# Reshaping a minibinder against a tRNA methyltransferase

The starting design was an 85-residue minibinder that laid its first and third helices against tRNA (guanine-N(7)-)-methyltransferase from a Paracoccaceae bacterium. All structures and outcomes here were computed, and only experiments could confirm them.

Target sequence: MFLEKKLNNSWRNNYGRRKGKALRGAQKTYMASLQKYQPVGIELAENPSRKKINLFTNSNPVWLEIGFGSGEHLFHQAIENPEINIVGCEPYINGVATLLGKLQKNNLKNVLIYPGDVRDLMDVLPNSIFEKVFLLYPDPWPKTKHHKRRFVSPEFLDPLIPLIKENGNIHIATDIGDYVRQALLNLISYETLDWVADSPNDWREPWKGWWSTRYEQKAIAAGRRSYYLIFQKKC

Starting binder: MEVSFREVLKEILKIAKEFYDEFDEINFEDFSEEDIEKFLERMREKLESHKSKYKSLISEDKRDKVDAVVELLFDNFVNEVKRKR

The two are predicted to dock like this:
């Protein structure tokens, strides 16, 4: 099942190919570079035995961004943190193409891109790989019957938590209040996770290194406040 | 005698969910500013009551997190009310 993008997107992401739609112009050119950034062995057809893969050949810390959109945050982090490896997952092909354009223009070599469902990626990764995980403005799924589709559900969290290093962090940003409540409920149910907060500023203000995205700017323009949650994995 | 921090936190979050569910059923065209204030006061009172009941029974190093949860949930709910207006 594909996650549906809510913002200004005129098409839905699917696990399969987009039917009847094609990338245009510069996006086609940028997509030709995807093979440079996409790890092999994530798709079931490529790796039916689900053998674990190695993402990076160096020992630098690894960060994950789930649903990077057009890559504004991921790109900023890659530029500001050249000694950090970053892998991003995004099923929306136009967002992938936009990020590829930024990577090529800036000759960035610390980024990998998977243009699909993060669950397929997590399937083939070793435990304790991630120092940080970013989940920024995820699809809100406002109807109660759809709350299990949210990334802060056990279906996503159960395979994710083992992949996080001891003392590694999950960073969640959202402007949807019920999403915040569910995130707290579900993430604190894991004995190995702690919500990093002692005062209101710890969720009212963004964490160090934050970069405002188009999604956050839309929330601010609409008079909505964003919440910035950090959860840390303990031993 | 200490009480489990995680159990107290789960109860507080469950209370907040009850208010979210009630809030989702409100027809805002029929809901006055006074009705909104009373709703928010009732939510705050219930959250603070649970916090007060258990806070001193939780290990000292976790008490600030109970405070933070209650403040976050109330901030969150006030923001949701403003968003619907």
């Amino acid at each position: 099942m594909f996650l549906e993008k809510k913002l200004n997107n005129s098409w839905r992401n699917n696990y399969g190919r987009r039917k009847g739609k094609a990338l245009r112009g510069a996006q086609k050119t940028y997509m030709a570079s995807l093979q440079k950034y996409q790890p092999v062995g994530i798709e079931l057809a490529e790796n039916p035995s689900r053998k674990k893969i190695n993402l990076f050949t160096n020992s630098n810390p690894v960060w994950l961004e789930i649903g990077f959109g057009s890559g504004e945050h991921l790109f900023h982090q890659a530029i500001e943190n050249p000694e950090i490896n970053i892998v991003g997952c995004e099923p929306y092909i136009n967002g992938v193409a936009t990020l590829l354009g930024k990577l090529q223009k800036n000759n960035l070599k610390n980024v990998l891109i998977y243009p699909g469902d993060v669950r397929d990626l997590m399937d083939v990764l070793p435990n304790s790989i991630f120092e940080k995980v970013f989940l920024l403005y995820p699809d809100p799924w406002p109807k109660t019957k759809h709350h299990k589709r949210r990334f802060v559900s056990p279906e996503f969290l159960d395979p994710l938590i083992p992949l996080i290093k001891e003392n590694g962090n999950i960073h969640i940003a959202t402007d949807i209040g019920d999403y915040v409540r569910q995130a707290l409920l579900n993430l604190i149910s894991y004995e190995t996770l702690d919500w990093v907060a002692d005062s209101p500023n710890d969720w009212r203000e963004p964490w160090k290194g934050w970069w405002s995205t188009r999604y956050e700017q839309k929330a601010i323009a609409a008079g909505r406040r964003s919440y910035y949650l950090i959860f840390q994995k303990k031993c | 005698m200490e009480v489990s921090f995680r159990e107290v936190l789960k109860e507080i979050l469950k209370i907040a969910k009850e208010f979210y569910d009630e809030f989702d059923e409100i027809n805002f065209e029929d809901f006055s500013e006074e009705d909104i204030e009373k709703f928010l006061e009732r939510m705050r009172e219930k959250l603070e009551s649970h916090k007060s009941k258990y806070k001193s029974l939780i290990s000292e190093d976790k008490r600030d997190k109970v405070d933070a949860v209650v403040e976050l949930l109330f901030d969150n709910f006030v923001n949701e009310v403003k968003r619907k207006r």

On binder helix 1, R6, L9, K10 and L13 followed the target's L184 to E191 stretch, while K17 and Y20 met target R181. On helix 3, L72 sat among the target's hydrophobic V180, L184, W195 and W203. Binder K65, N76 and E80 hydrogen-bonded to the target backbone, and D75 formed a salt bridge with target R204.

Each mutant was made from, and compared with, the incumbent, meaning the best design up to that point.

## V69F, L72Y and N76Q

Together, V69F, L72Y and N76Q lowered predicted affinity and were discarded. F69 touched target L184 instead of W195. Y72 also left W195 and hydrogen-bonded to the target's G177 backbone, while Q76 traded its bond there for one to R181. Withdrawal from W195 may have outweighed the new bonds, but no single replacement could be blamed.

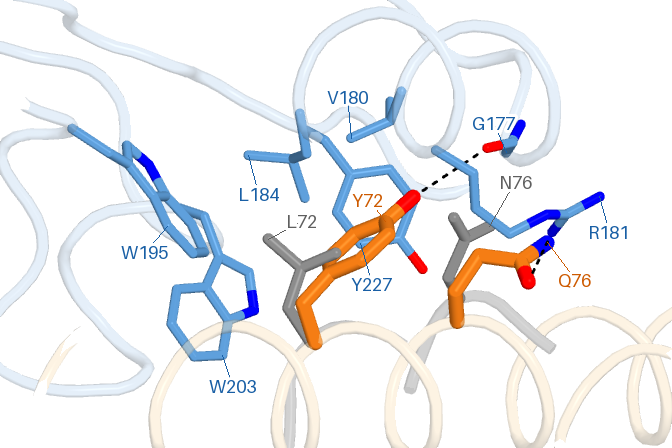
Binder L72Y and N76Q, with old side chains in gray and new ones in orange, among blue target residues including G177, R181, W195 and W203. Here and below, any dashes link polar atoms that lie close in one sampled model; a bond that most other predictions lack is treated as absent in the text.

## K10F

K10F left predicted affinity about the same and was not kept. Lysine had touched target S189, and the phenylalanine ring reached L185 and I188 as well. Helix 3, however, lost contacts with target L184, R224 and R225, possibly offsetting the gain.

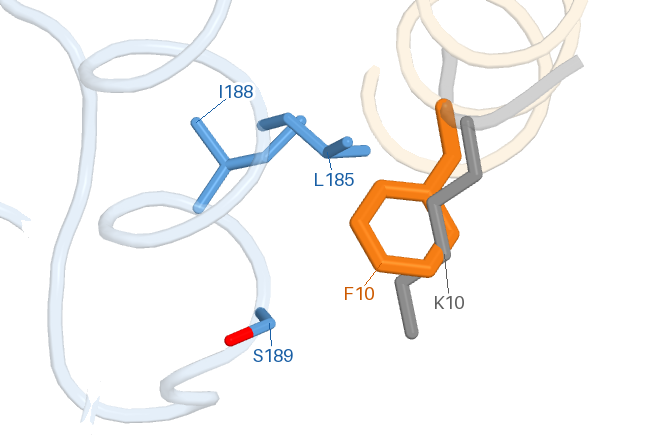
Binder K10F beside target L185, I188 and S189.

## N79Y

Predicted affinity hardly moved with N79Y, so asparagine stayed. Tyrosine preserved the contact with target R225, added R224 and hydrogen-bonded to the G223 and R225 backbone. Binder R83 meanwhile lost R224, suggesting that the ring partly took over an existing interaction.

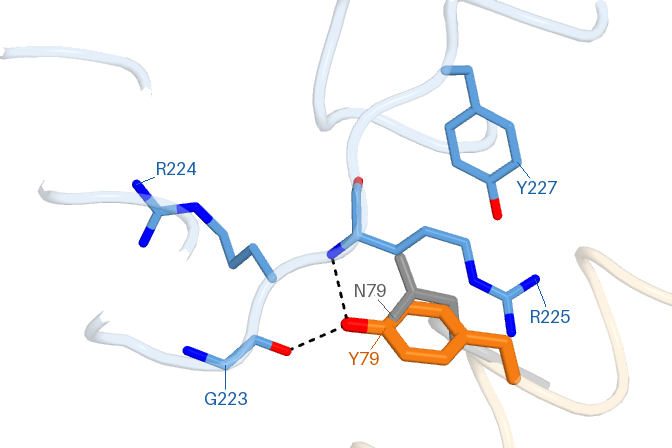
Binder N79Y with target G223, R224, R225 and Y227.

## K10H

K10H made no appreciable difference to predicted affinity and was set aside. Histidine touched target L185 in place of S189, and binder E71 gained contact with target P200. Position 10 thus appeared to tolerate quite different side chains.

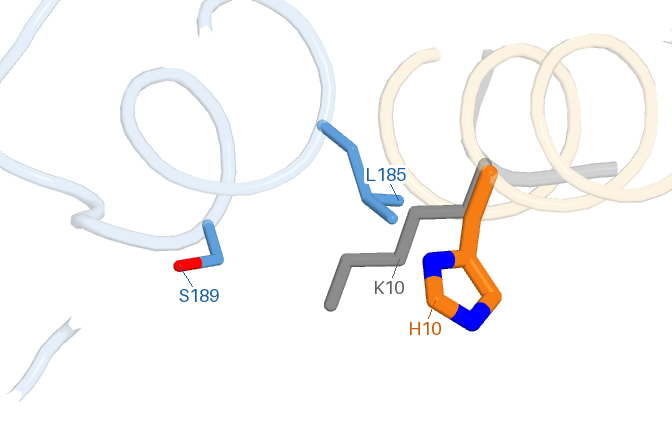
Binder K10H near target L185 and S189.

## Y20H, E71Y and L72Y

The mutant carrying Y20H, E71Y and L72Y had lower predicted affinity, and the incumbent stood. Originally, Y20 had met target G177, D178 and R181, while E71 and L72 shared target W203. The mutant could not be placed reliably, so its contacts offered no explanation.

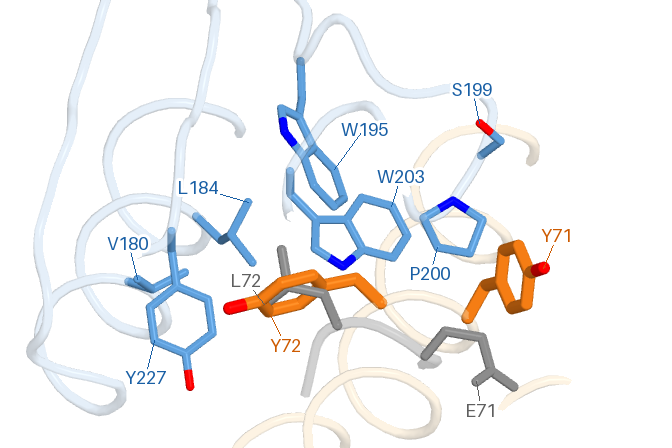
Binder L72Y and E71Y amid target residues including W195, P200 and W203.

## L72M, L73I and N76R

Predicted affinity was far lower with L72M, L73I and N76R, and none was retained. The original residues had engaged the target's hydrophobic patch, R181 and the G177 backbone, respectively. A new arginine might have been repelled by the target's own, but without a dependable model of the complex this remained conjecture.

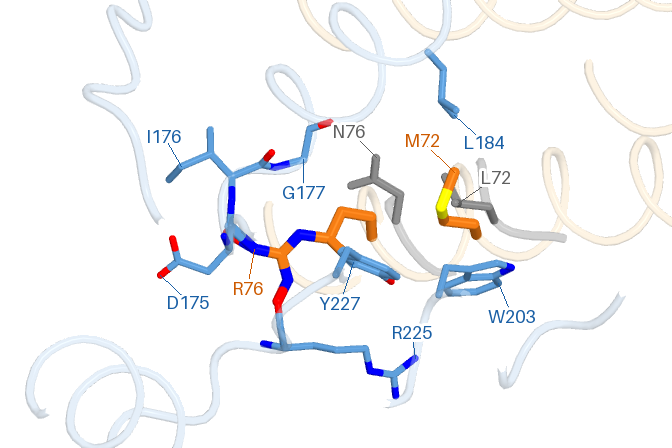
Binder L72M and N76R with target residues including G177, L184, W203 and R225.

## K17W, A68Y and L72Y

Combining K17W, A68Y and L72Y gave lower predicted affinity, leaving the incumbent in place. K17 had lain against target R181, and A68 and L72 against W195 and W203. The bulky rings may have crowded the interface, although the mutant's position was too uncertain to tell.

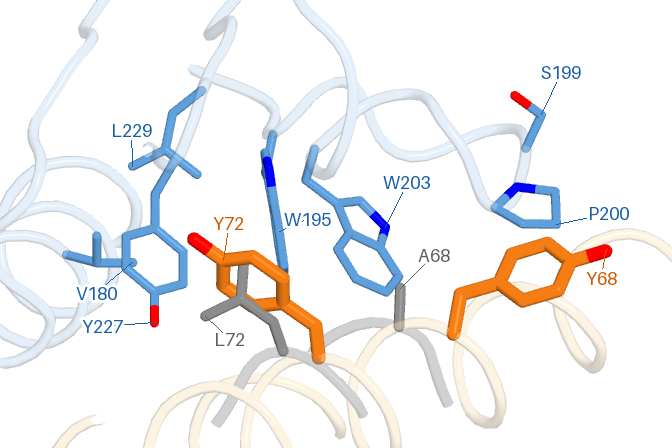
Binder L72Y and A68Y near target residues including W195, S199 and W203.

## E71Q

With E71Q, predicted affinity was essentially unchanged, and glutamate remained. Both side chains rested against target W203, and binder K65 gained a contact with target W195. The negative charge at position 71 seemed dispensable in this design.

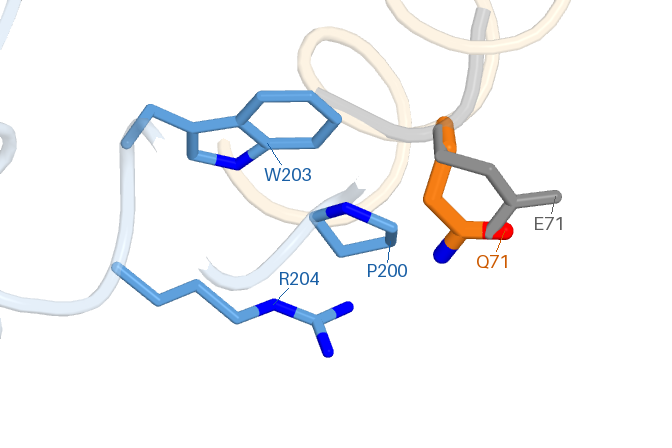
Binder E71Q beside target P200, W203 and R204.

## L9D and A68I

The pair L9D and A68I roughly matched the incumbent's predicted affinity and was not adopted. I68 kept target W195 and exchanged W203 for A197, D198 and S199. D9 only grazed target I188, against which leucine had nestled. A gain on one helix may have cancelled a loss on the other, but neither replacement was tested alone.

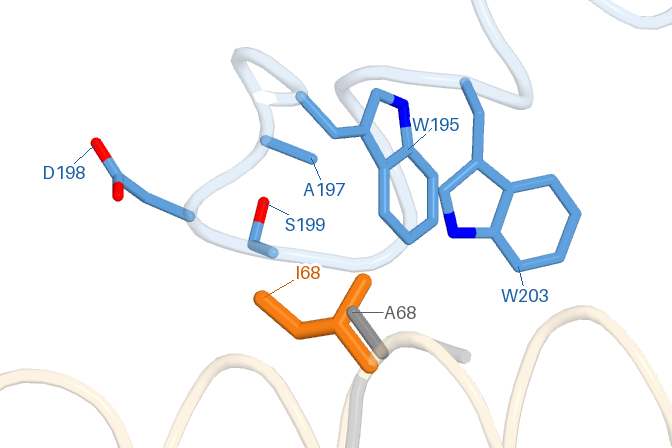
Binder A68I with target W195, A197, D198, S199 and W203.

## D64I

D64I gave far higher predicted affinity, and this mutant became the incumbent. Aspartate had made no lasting contact, whereas isoleucine leaned against target D198. New hydrogen bonds also joined binder D75, N76 and N79 to target W203, R181 and Y227, respectively. Removing a negative charge near D198 while adding nonpolar surface plausibly let helix 3 settle better along its length.

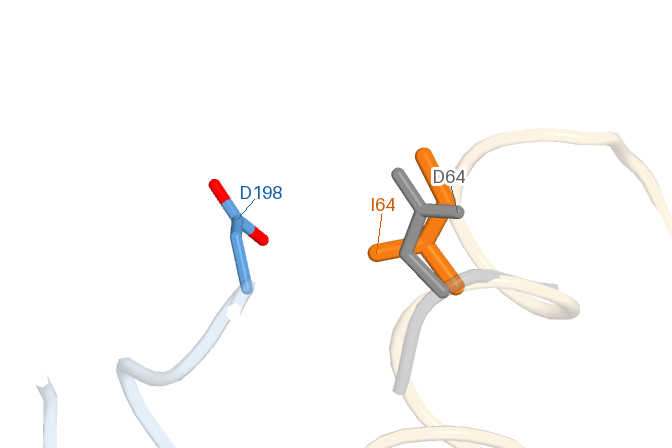
Binder D64I next to target D198.

## N79Q

N79Q sent predicted affinity far lower and was rejected. Glutamine, one methylene longer than asparagine, still touched target R225 but lost the hydrogen bond to Y227. Binder D75 also lost its hydrogen bond to target W203, though it gained a salt bridge with R225. This incumbent may have depended on those recently formed hydrogen bonds.

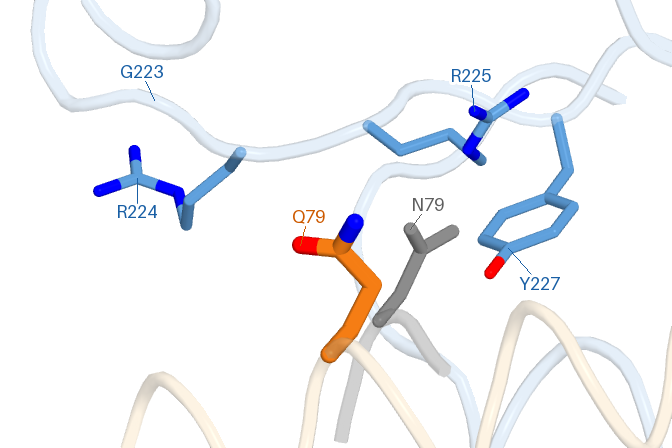
Binder N79Q among target G223, R224, R225 and Y227.

## A68I, L73S and N76V

Predicted affinity was higher with A68I, L73S and N76V, which all joined D64I in the incumbent. I68 retained alanine's contacts with target W195 and W203 while extending along the A197 to S199 loop. S73 let go of target R181, and V76 stayed against G177 and Y227 without asparagine's hydrogen bonds. Broader nonpolar contact may have repaid those losses, but the credit belonged to the set.

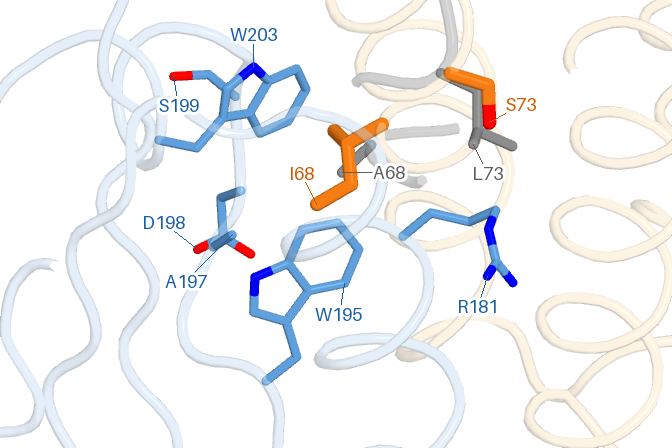
Binder A68I and L73S with target residues including R181, W195, D198 and W203.

## Y20K and D75E

Introducing Y20K and D75E produced higher predicted affinity, and both were carried forward. The longer E75 kept the salt bridge to target R204 and added one to R225, while its link to W203 changed from a hydrogen bond to simple contact. K20, like tyrosine, touched target R181, now with an unfavorable pairing of charges. The added salt bridge was a plausible source of the gain, although the replacements were never separated.

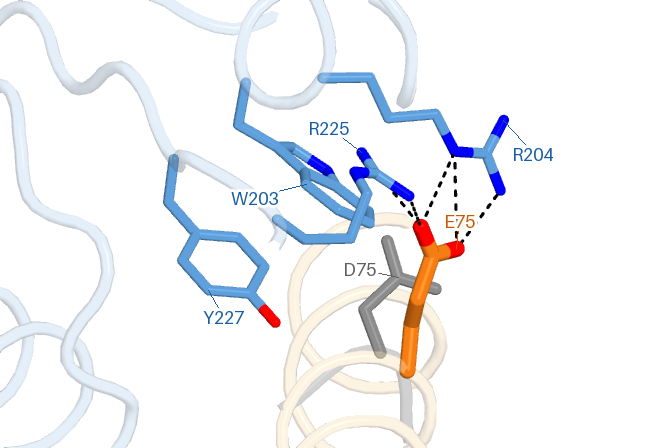
Binder D75E alongside target W203, R204, R225 and Y227.

## E80G

The E80G mutant had far lower predicted affinity and was dropped. Glutamate had touched target G177, hydrogen-bonded to the D178 backbone and formed a salt bridge with R181. Glycine did none of this, and its flexibility may also have loosened the helix.

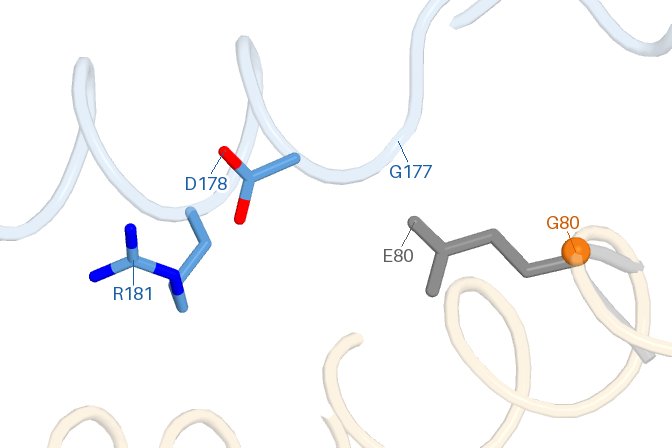
Binder E80G facing target G177, D178 and R181.

## I68M and E80I

With I68M and E80I together, predicted affinity was lower, so the incumbent held. Methionine added target P200 and W203 to isoleucine's contacts. I80 still touched target G177 but could not make glutamate's bonds to D178 and R181. Read alongside E80G, this pointed to the missing carboxylate, without clearing M68.

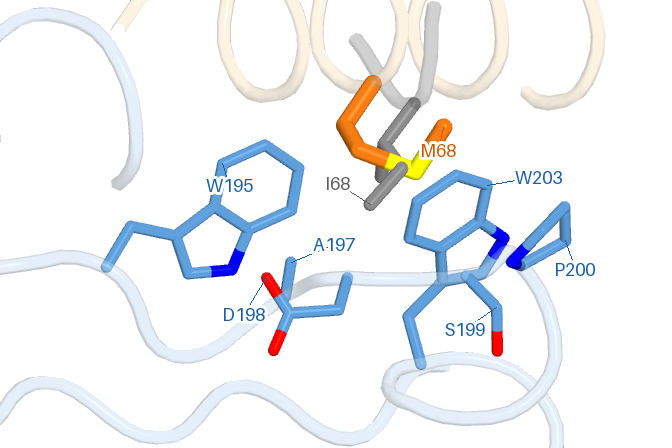
Binder I68M amid target residues including W195, P200 and W203.

## N79Q revisited

On this incumbent, N79Q left predicted affinity about level and was not taken up. As before, glutamine kept target R225 and lost the hydrogen bond to Y227, so that loss alone could not explain the earlier large drop. The intervening replacements, perhaps including D75E, had apparently made position 79 less critical.

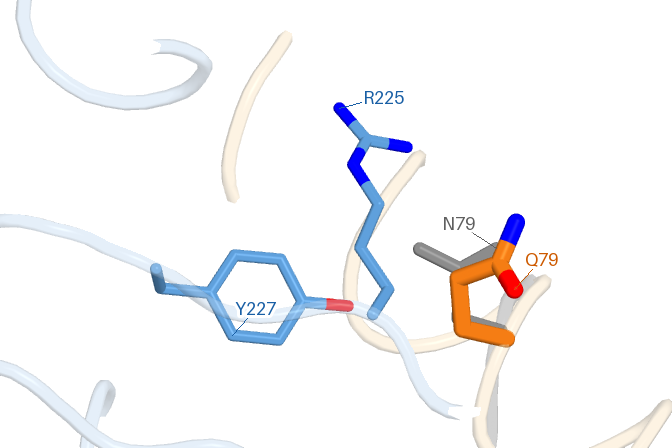
Binder N79Q beside target R225 and Y227.

## R6H

R6H lowered predicted affinity, and arginine was retained. Arginine had hydrogen-bonded to the backbone of target I188, Y190, E191 and L193, whereas histidine merely touched I188. The shorter ring probably could not match the reach and multiple donors of arginine's side chain.

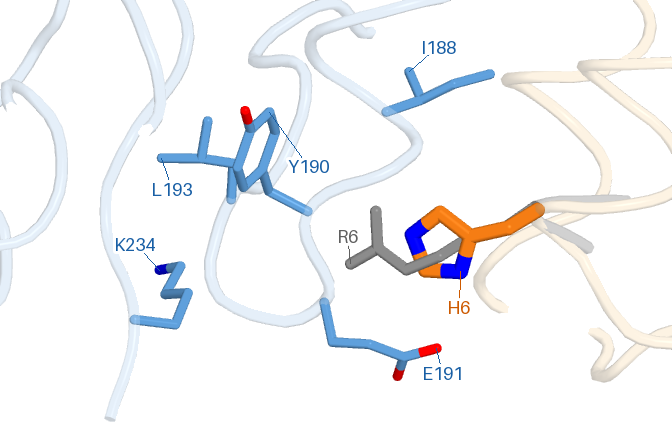
Binder R6H with target I188, Y190, E191, L193 and K234.

## Y20K, D64I, A68I, L73S, D75E and N76V combined

The best design overall carried these six replacements. Its predicted affinity was far higher than the starting design's, and its interface was modelled with confidence.

Final binder: MEVSFREVLKEILKIAKEFKDEFDEINFEDFSEEDIEKFLERMREKLESHKSKYKSLISEDKRIKVDIVVELSFEVFVNEVKRKR

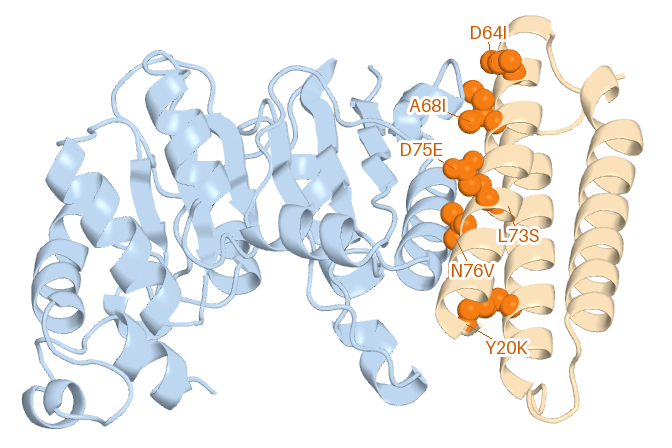
The whole final complex, with the target pale blue, the binder pale orange and the changed side chains as orange spheres.

## What the target wanted from a binder

The predictions favored a nonpolar center of moderate-sized side chains. Binder I68, V69 and L72 covered the patch around target W195, V76 met G177 and Y227, and L9 and L13 covered L184, L185 and I188. The clearest single gain came from isoleucine in place of aspartate at binder position 64, beside target D198.

Around that center, they favored long charged side chains: binder R6 and K65 to bond with the target backbone, E75 to pair with target R204 and R225, and E80 to engage R181 and the D178 backbone. Binder positions 10 and 71 tolerated the single replacements tried, while the need for asparagine at 79 depended on the rest of the design.

The predictions argued against an acid at binder position 64, shortening R6 and removing the carboxylate of E80. They also favored leaving L72 alone, since every mutant that replaced it fared worse, though each carried other replacements too.